The target is a bacterial YdhG-like domain-containing protein, possibly just one domain of it. The site of interest combines tyrosine-bearing strands, parts of helices, and loops rich in aromatic residues and lysines.

Target sequence: MTNTVKIESIAAYLEQLSPTSQAVIQQLSETIQQLVPDAQACISYQIPAFKVGKTFIYFAAFKHHIGIYPPVTNNKELIEKLGPYRNKKGNLTFPLNKPMPLALIQEVVLALHKQYITTSS

The starting design is a helical minibinder of 80 residues: SAERADAIAEKIIDLIVMLVEAEARYEQQGEPPSPGFRAIREIRRLARELRKEAPGYPIQRLMLDDLDGALDRFERELRQ

The predicted pose of the binder on its target:
Amino acid sequence: MTNTVKIESIAAYLEQLSPTSQAVIQQLSETIQQLVPDAQACISYQIPAFKVGKTFIYFAAFKHHIGIYPPVTNNKELIEKLGPYRNKKGNLTFPLNKPMPLALIQEVVLALHKQYITTSS
Amino acid sequence: SAERADAIAEKIIDLIVMLVEAEARYEQQGEPPSPGFRAIREIRRLARELRKEAPGYPIQRLMLDDLDGALDRFERELRQ
Repeated sequence: MTNTVKIESIAAYLEQLSPTSQAVIQQLSETIQQLVPDAQACISYQIPAFKVGKTFIYFAAFKHHIGIYPPVTNNKELIEKLGPYRNKKGNLTFPLNKPMPLALIQEVVLALHKQYITTSS
Repeated sequence: SAERADAIAEKIIDLIVMLVEAEARYEQQGEPPSPGFRAIREIRRLARELRKEAPGYPIQRLMLDDLDGALDRFERELRQ
């Protein structure tokens, strides 16, 4: 038996969370998979992520919020809409005590996929 | 406090994302990125601070469990 807990899947990650955090991470995972059907769920640096060859989105649960990383940089209109959630570095914070803005998060997922996986040629 | 522990964990995630982006550029361009070693040092420093602040929070605890191993692997790749 190993002496450390290793998280090797999003399902194992979910088992470590409060019921509220678990529901939100599950919803986010399902949203990403539906938007990008060829993405693969993975754990990178103990953080849930999705990749298409390379990772384009990370997300993590904290005590009071969900974080989404890395920053969107390729869509100025979206960045303005993200203002209430965006920190100075551009990472996103969504409070757990409020409904998730799923439509906005969907725009984020597609923007990050374009930013890291595809080009707009 | 929980707020301070969360703040430290988010700084660690920021640096991890920077390392992943640097690794991708290295693979595409064949040039080792020098900022990666500074990021690794800073992550190790922040991990020590996080261990002191809030050992009872699940996500922060998970980040620390295998972090040094992941950093050692990345550091070896930067040194080849």

Every structure and binding effect described here is computed, not measured. Each step makes one or two replacements in the parent sequence, meaning the best design so far.

We begin with E27R, in the binder's helix 1, and the model expects improved binding. The starting design cannot be placed reliably on the target, whereas this variant can, although R27 makes no lasting contact. The charge reversal may act indirectly, but the contacts do not explain the gain. R27 is carried forward.

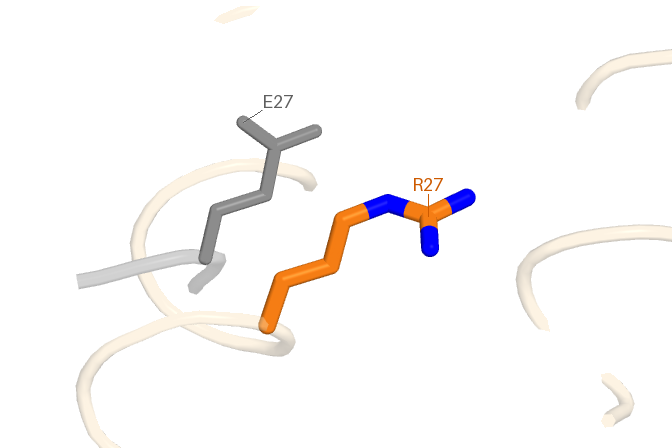
E27R is shown with the old side chain gray and the new one orange; target residues, blue in close-ups, are too distant to appear here. Only one of the repeated predictions is pictured each time, with dashes for its possible hydrogen bonds; the text follows the consensus of the predictions, so the two can differ.

The E23I replacement, a turn earlier, seems to do nothing for predicted binding. Neither glutamate nor isoleucine engages the target consistently, so the added hydrophobic surface presumably finds nothing to cover. E23 stays.

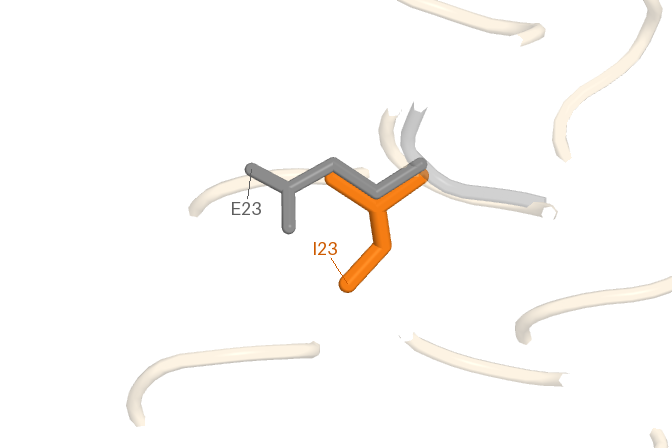
E23I is shown with the old binder overlaid on the new pose and no target residue in range.

The E21Q variant, also in helix 1, parallels the parent sequence in predicted binding. E21 grazes the target's Y116, and Q21 brushes both Y116 and P70. Removing the charge leaves a marginal contact marginal, and the parent stands.

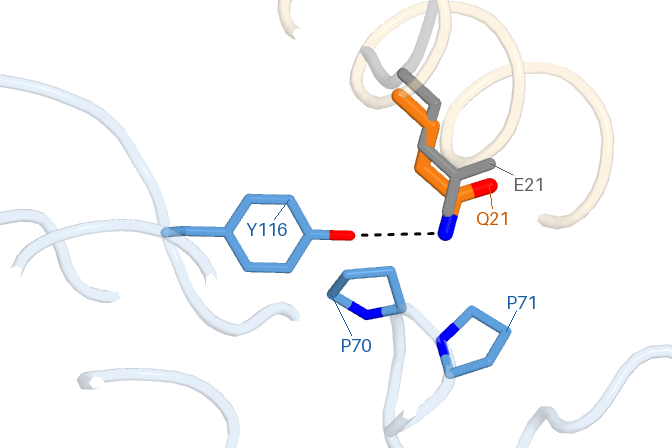
E21Q is shown near target P70, P71 and Y116, with the old binder overlaid on the new pose.

For D66W, in helix 3, computed binding is on par with the parent's. The aspartate rests against target K6, while the tryptophan lies against Y45 and Q46. Binder D6 also gains contact with target H65, and binder E10 a hydrogen bond to target T93. These exchanges bring no net benefit, and D66 stays.

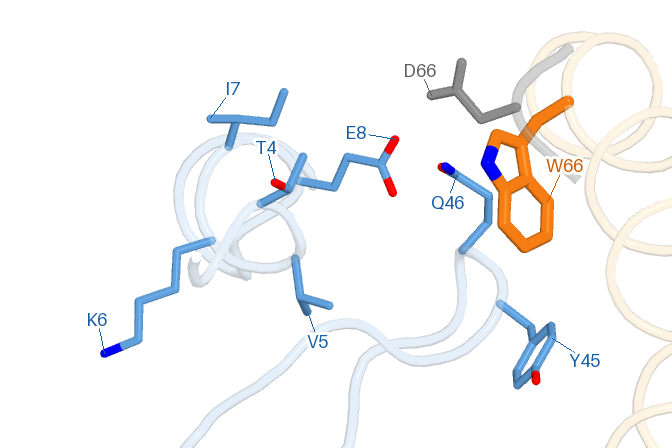
D66W is shown with target residues T4 through E8, Y45 and Q46.

Given D66F, the model expects essentially unaltered binding. The ring keeps target K6 and adds T4, V5 and Q46, while binder E23 gains a hydrogen bond to target Y45. With either aromatic residue, the extra packing may only offset the loss of an acid beside a lysine. This one is also set aside.

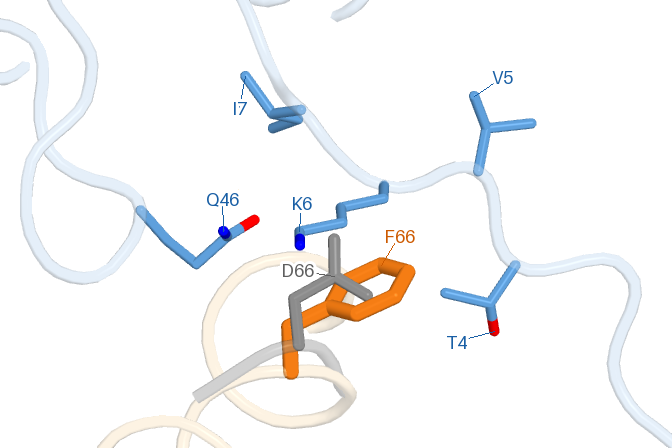
D66F is shown with target residues T4 through I7 and Q46.

The A2L replacement, at the start of helix 1, appears neutral in the model. Contact moves from target K63 to H64, and binder L19 meets target Y45, but binder E10 loses its hydrogen bond to target H65. Gains and losses may cancel, and A2 remains.

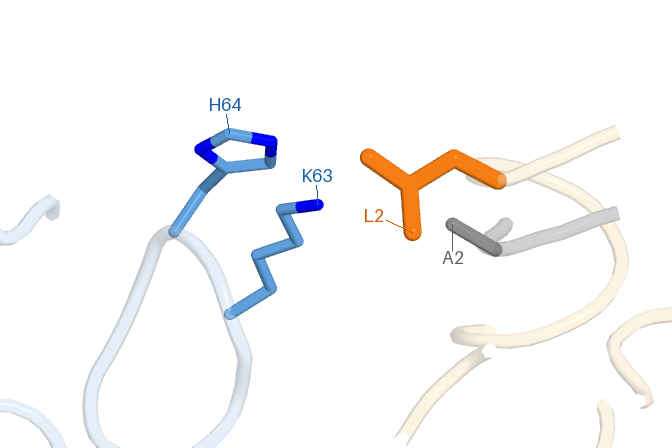
A2L is shown beside target K63 and H64.

The variant pairing D6I in helix 1 with M63S in helix 3 is predicted to underperform the parent sequence. In the parent, D6 lies against target F62 and M63 only skims target Q46; the variant has no reliable placement. Either replacement could be responsible, and both are dropped.

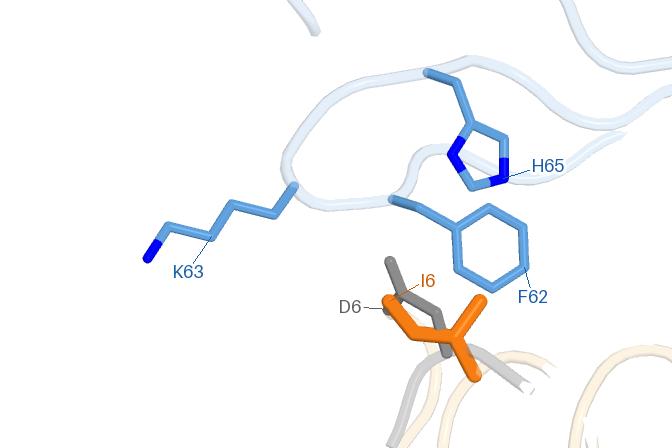
D6I is shown with target F62, K63 and H65.

Next is F74H, late in helix 3, whose modelled binding is level with the parent's. The phenylalanine only just reaches target Y45, whereas the histidine both rests against it and forms a hydrogen bond with it. An imidazole is a reasonable partner for a tyrosine, but the cost of pulling polar groups out of water may absorb whatever the bond offers. F74 is retained.

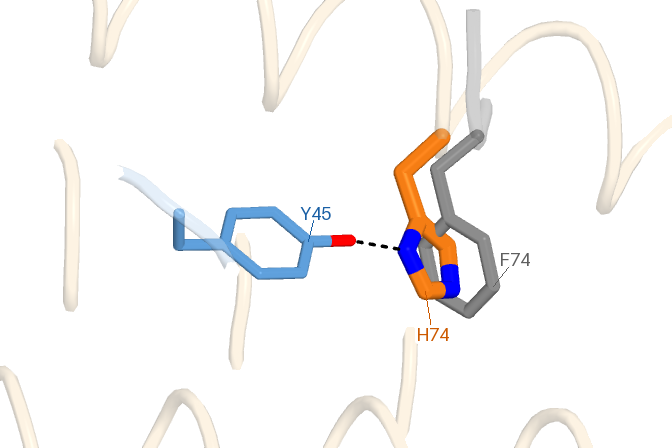
F74H is shown beside target Y45.

Given E21Q in helix 1 and D65N in helix 3 together, the model expects improved binding. Q21 now settles against target Y116, which E21 only grazed. D65 hardly reached target T4, whereas N65 packs against T4 and V5 and hydrogen-bonds to the V5 backbone. An amide can both donate and accept hydrogen bonds, and costs less to bury than a carboxylate. Since E21Q alone was neutral, D65N probably makes the difference, by itself or in concert with Q21. Both enter the parent sequence.

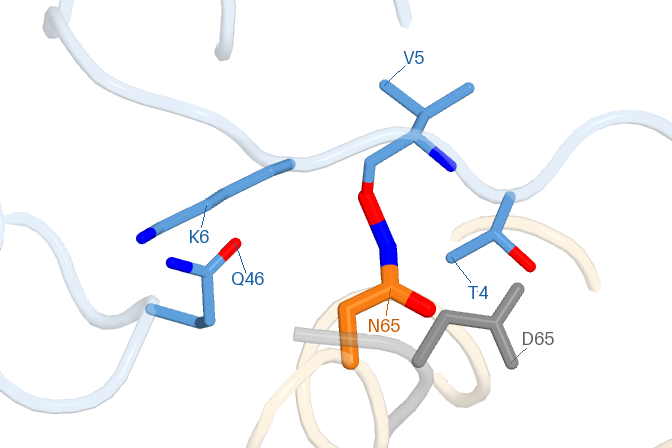
D65N is shown with target T4, V5, K6 and Q46.

The D6M replacement, in helix 1, seems to hurt predicted binding severely. In the parent, the aspartate sits against target F62 and hydrogen-bonds to the backbone of target K63; with methionine, the model no longer settles on a dependable complex. A long, nonpolar side chain may fit poorly where a short, polar one approaches the backbone. That also casts suspicion on the isoleucine tried here earlier. D6 stays.

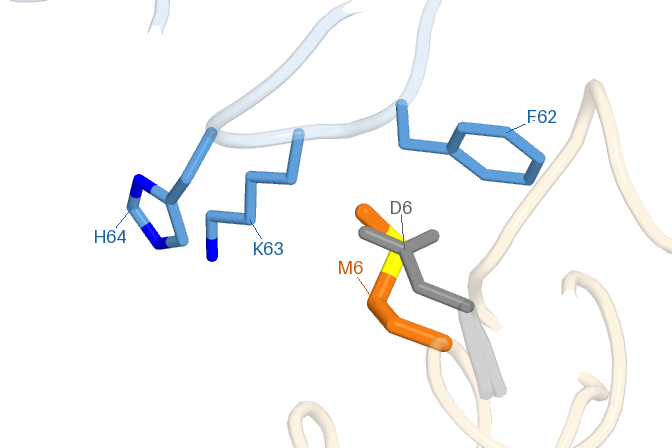
D6M is shown with target F62, K63 and H64.

The variant carrying E10N and I13L, on successive turns of helix 1, is predicted to fall far short of the parent sequence. E10 lies against target F62 and Y69 and hydrogen-bonds to H65 and Y69, while I13 nestles among target I47, F62 and Y69. The variant cannot be positioned with any certainty. Asparagine has less reach than glutamate, and leucine branches differently from isoleucine, so either could disturb the fit on this aromatic patch. The step cannot separate them, and neither is kept.

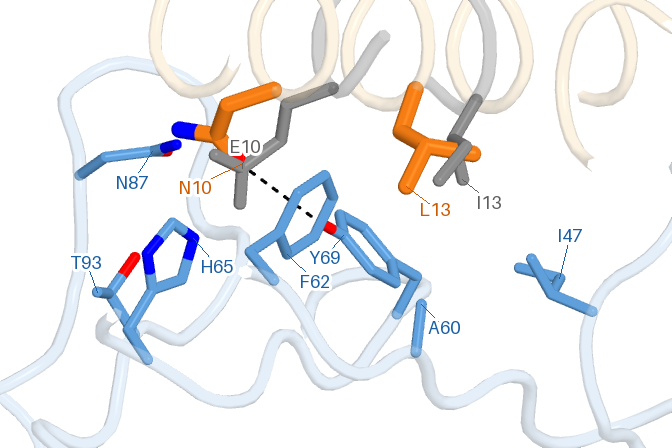
E10N and I13L are shown among target residues including I47, F62, H65 and Y69.

For D6T combined with E10L, both in helix 1, computed binding is much weaker than the parent's. The two acids supply hydrogen bonds to target H65, Y69 and the K63 backbone, and both touch target F62. Again no trustworthy pose emerges, so there are no new contacts to inspect. A bulky leucine may suit those polar groups badly, but this pair alone cannot assign the blame. Both are discarded.

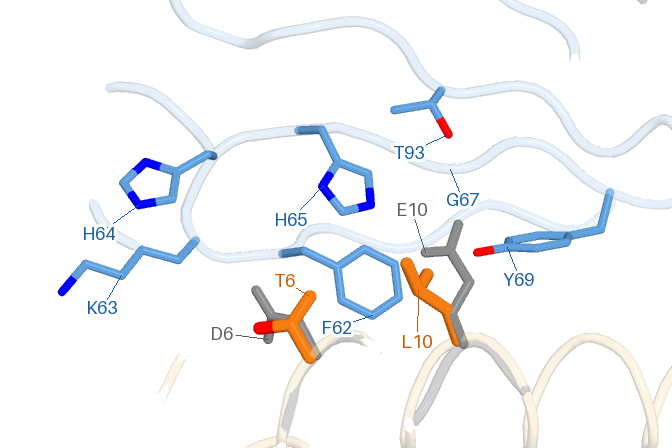
E10L and D6T are shown with the variant overlaid on the earlier design's pose, near target residues including F62, K63, H65 and Y69.

Given A2L again, now in the parent containing Q21 and N65, the model expects binding to be about unchanged. Alanine brushes target K63, and leucine makes fuller contact with it. Extra packing at this tip of the helix apparently counts for little in either background, and A2 remains.

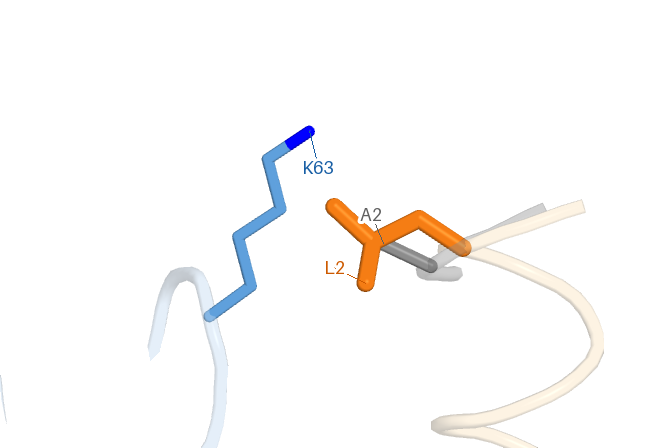
A2L is shown beside target K63.

The L46K replacement, in helix 2, seems to help predicted binding a great deal. Neither leucine nor lysine holds a contact with the target, but the binder shifts its pose. Binder D14 gains contact with target K89, and binder V17 leaves target Y58 for Y69 and P71. Meanwhile binder E10 gives up its hydrogen bond to target Y69, and binder I13 loses touch with target I47. Exchanging a hydrophobic residue for a charged one may alter how the helices sit together, and hence how helix 1 is presented, but the contacts do not reveal the cause. K46 joins the parent sequence.

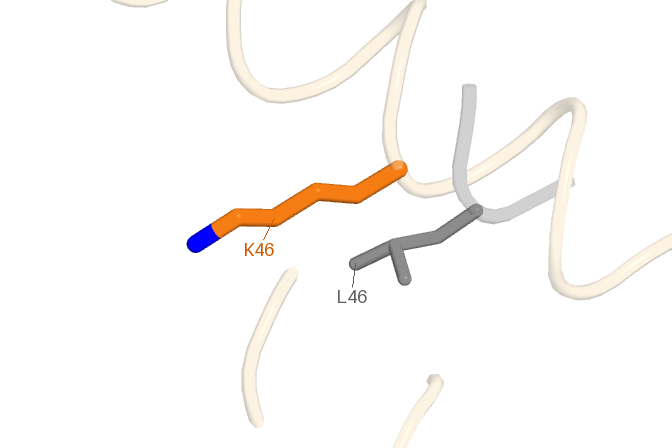
L46K is shown with the old binder overlaid on the new pose and no target residue near enough to draw.

The V20I variant, in helix 1, matches this new parent in predicted binding. Both side chains lie against target Y58, P70 and Y116. Valine apparently covers this patch of rings well enough, and the extra carbon is tolerated without finding another partner. V20 stays.

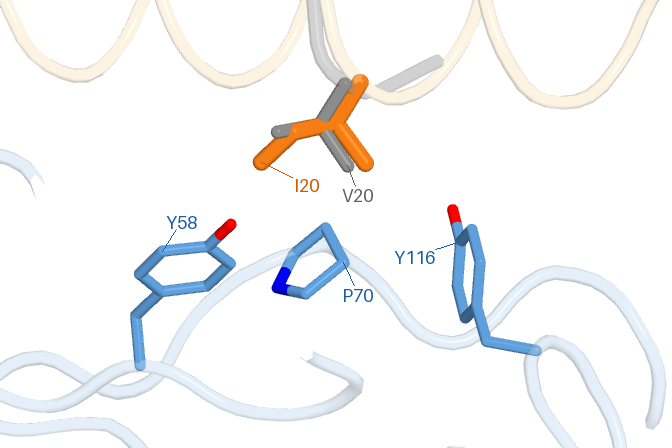
V20I is shown with target Y58, P70 and Y116.

Now D6T is assessed on its own, and its computed binding is on par with the parent's. Threonine keeps the contact with target F62 but lacks the hydrogen bond to the K63 backbone, and binder V17 loses contact with target Y69. That bond therefore looks dispensable here, and small size or polarity may be what separates threonine from methionine. The result also points toward E10L in the earlier pair, though only tentatively, because the parent and its pose have since changed. D6 is retained.

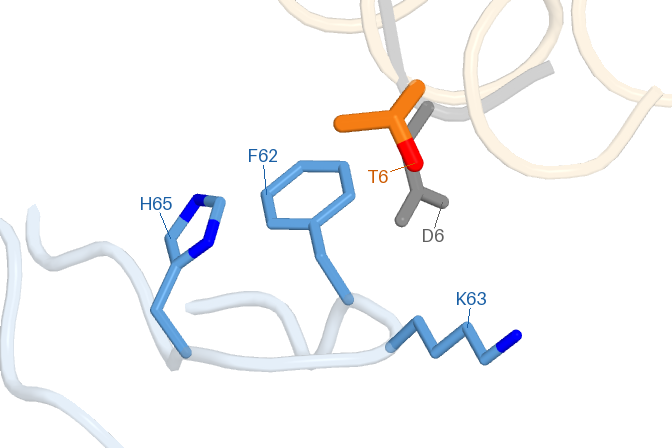
D6T is shown with target F62, K63 and H65.

Given E10A, in helix 1, the model expects little change in binding. Glutamate rests on target F62 and hydrogen-bonds to H65, whereas alanine merely skims F62. The acid thus seems unnecessary in this pose. The earlier losses with asparagine and leucine could reflect those particular side chains, their accompanying replacements, or the older pose, in which E10 also bonded to target Y69. E10 stays.

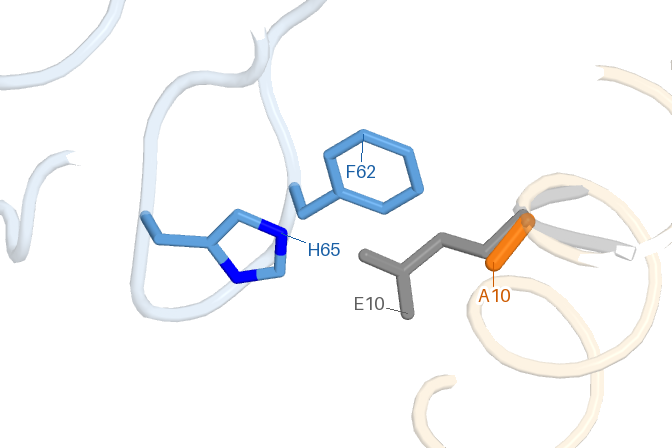
E10A is shown with target F62 and H65.

The best design overall carries E21Q, E27R, L46K and D65N. It is predicted to bind far better than the starting design, and its interface is modelled with confidence.

Final sequence: SAERADAIAEKIIDLIVMLVQAEARYRQQGEPPSPGFRAIREIRRKARELRKEAPGYPIQRLMLNDLDGALDRFERELRQ

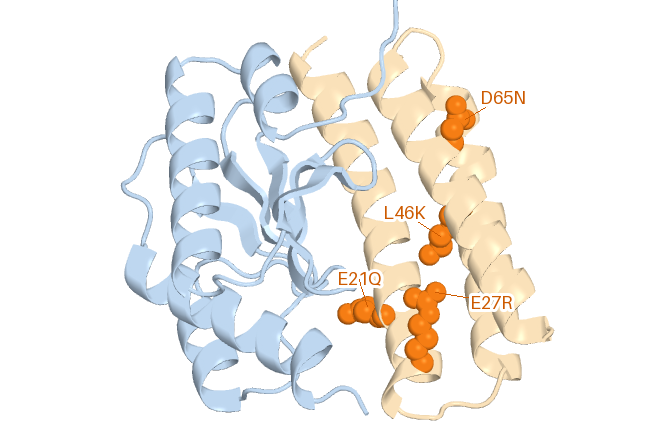
The whole final complex is shown with the target pale blue, the binder pale orange, and the side chains that differ from the start as orange spheres.

What the predictions favor against this target is a helix that lays compact aliphatic side chains across its tyrosines and prolines. In helix 1, I13 and V17 meet target Y69, with V17 also covering P70 and P71; I16 meets target Y45; V20 sits against target Y58, P70 and Y116; and A24 adds to the cover on Y116. Polar residues border this strip. Binder E3 and D14 form salt bridges with target K63 and K89 respectively, D14 also bonds to target N91, and binder Q28 reaches the backbone of target Q115. Helix 3 provides another surface, with P58, L62, M63, D66, L67 and A70 spread over target T4, K6, Y45 and Q46. Most of these positions were never varied alone, so their preferences are read from the modelled structure.

The predictions also favor neutral amides at binder positions 21 and 65, taken together, and basic residues at 27 and 46, although neither of those two holds a contact with the target. Position 6 does best with a short, polar side chain, and methionine there is to be avoided. So are the pairs D6I with M63S, E10N with I13L, and D6T with E10L, at least in the parents where they were tried. Larger hydrophobic residues at 2, 20 and 66 bring no predicted gain, so more contact is not in itself a reason to keep a replacement.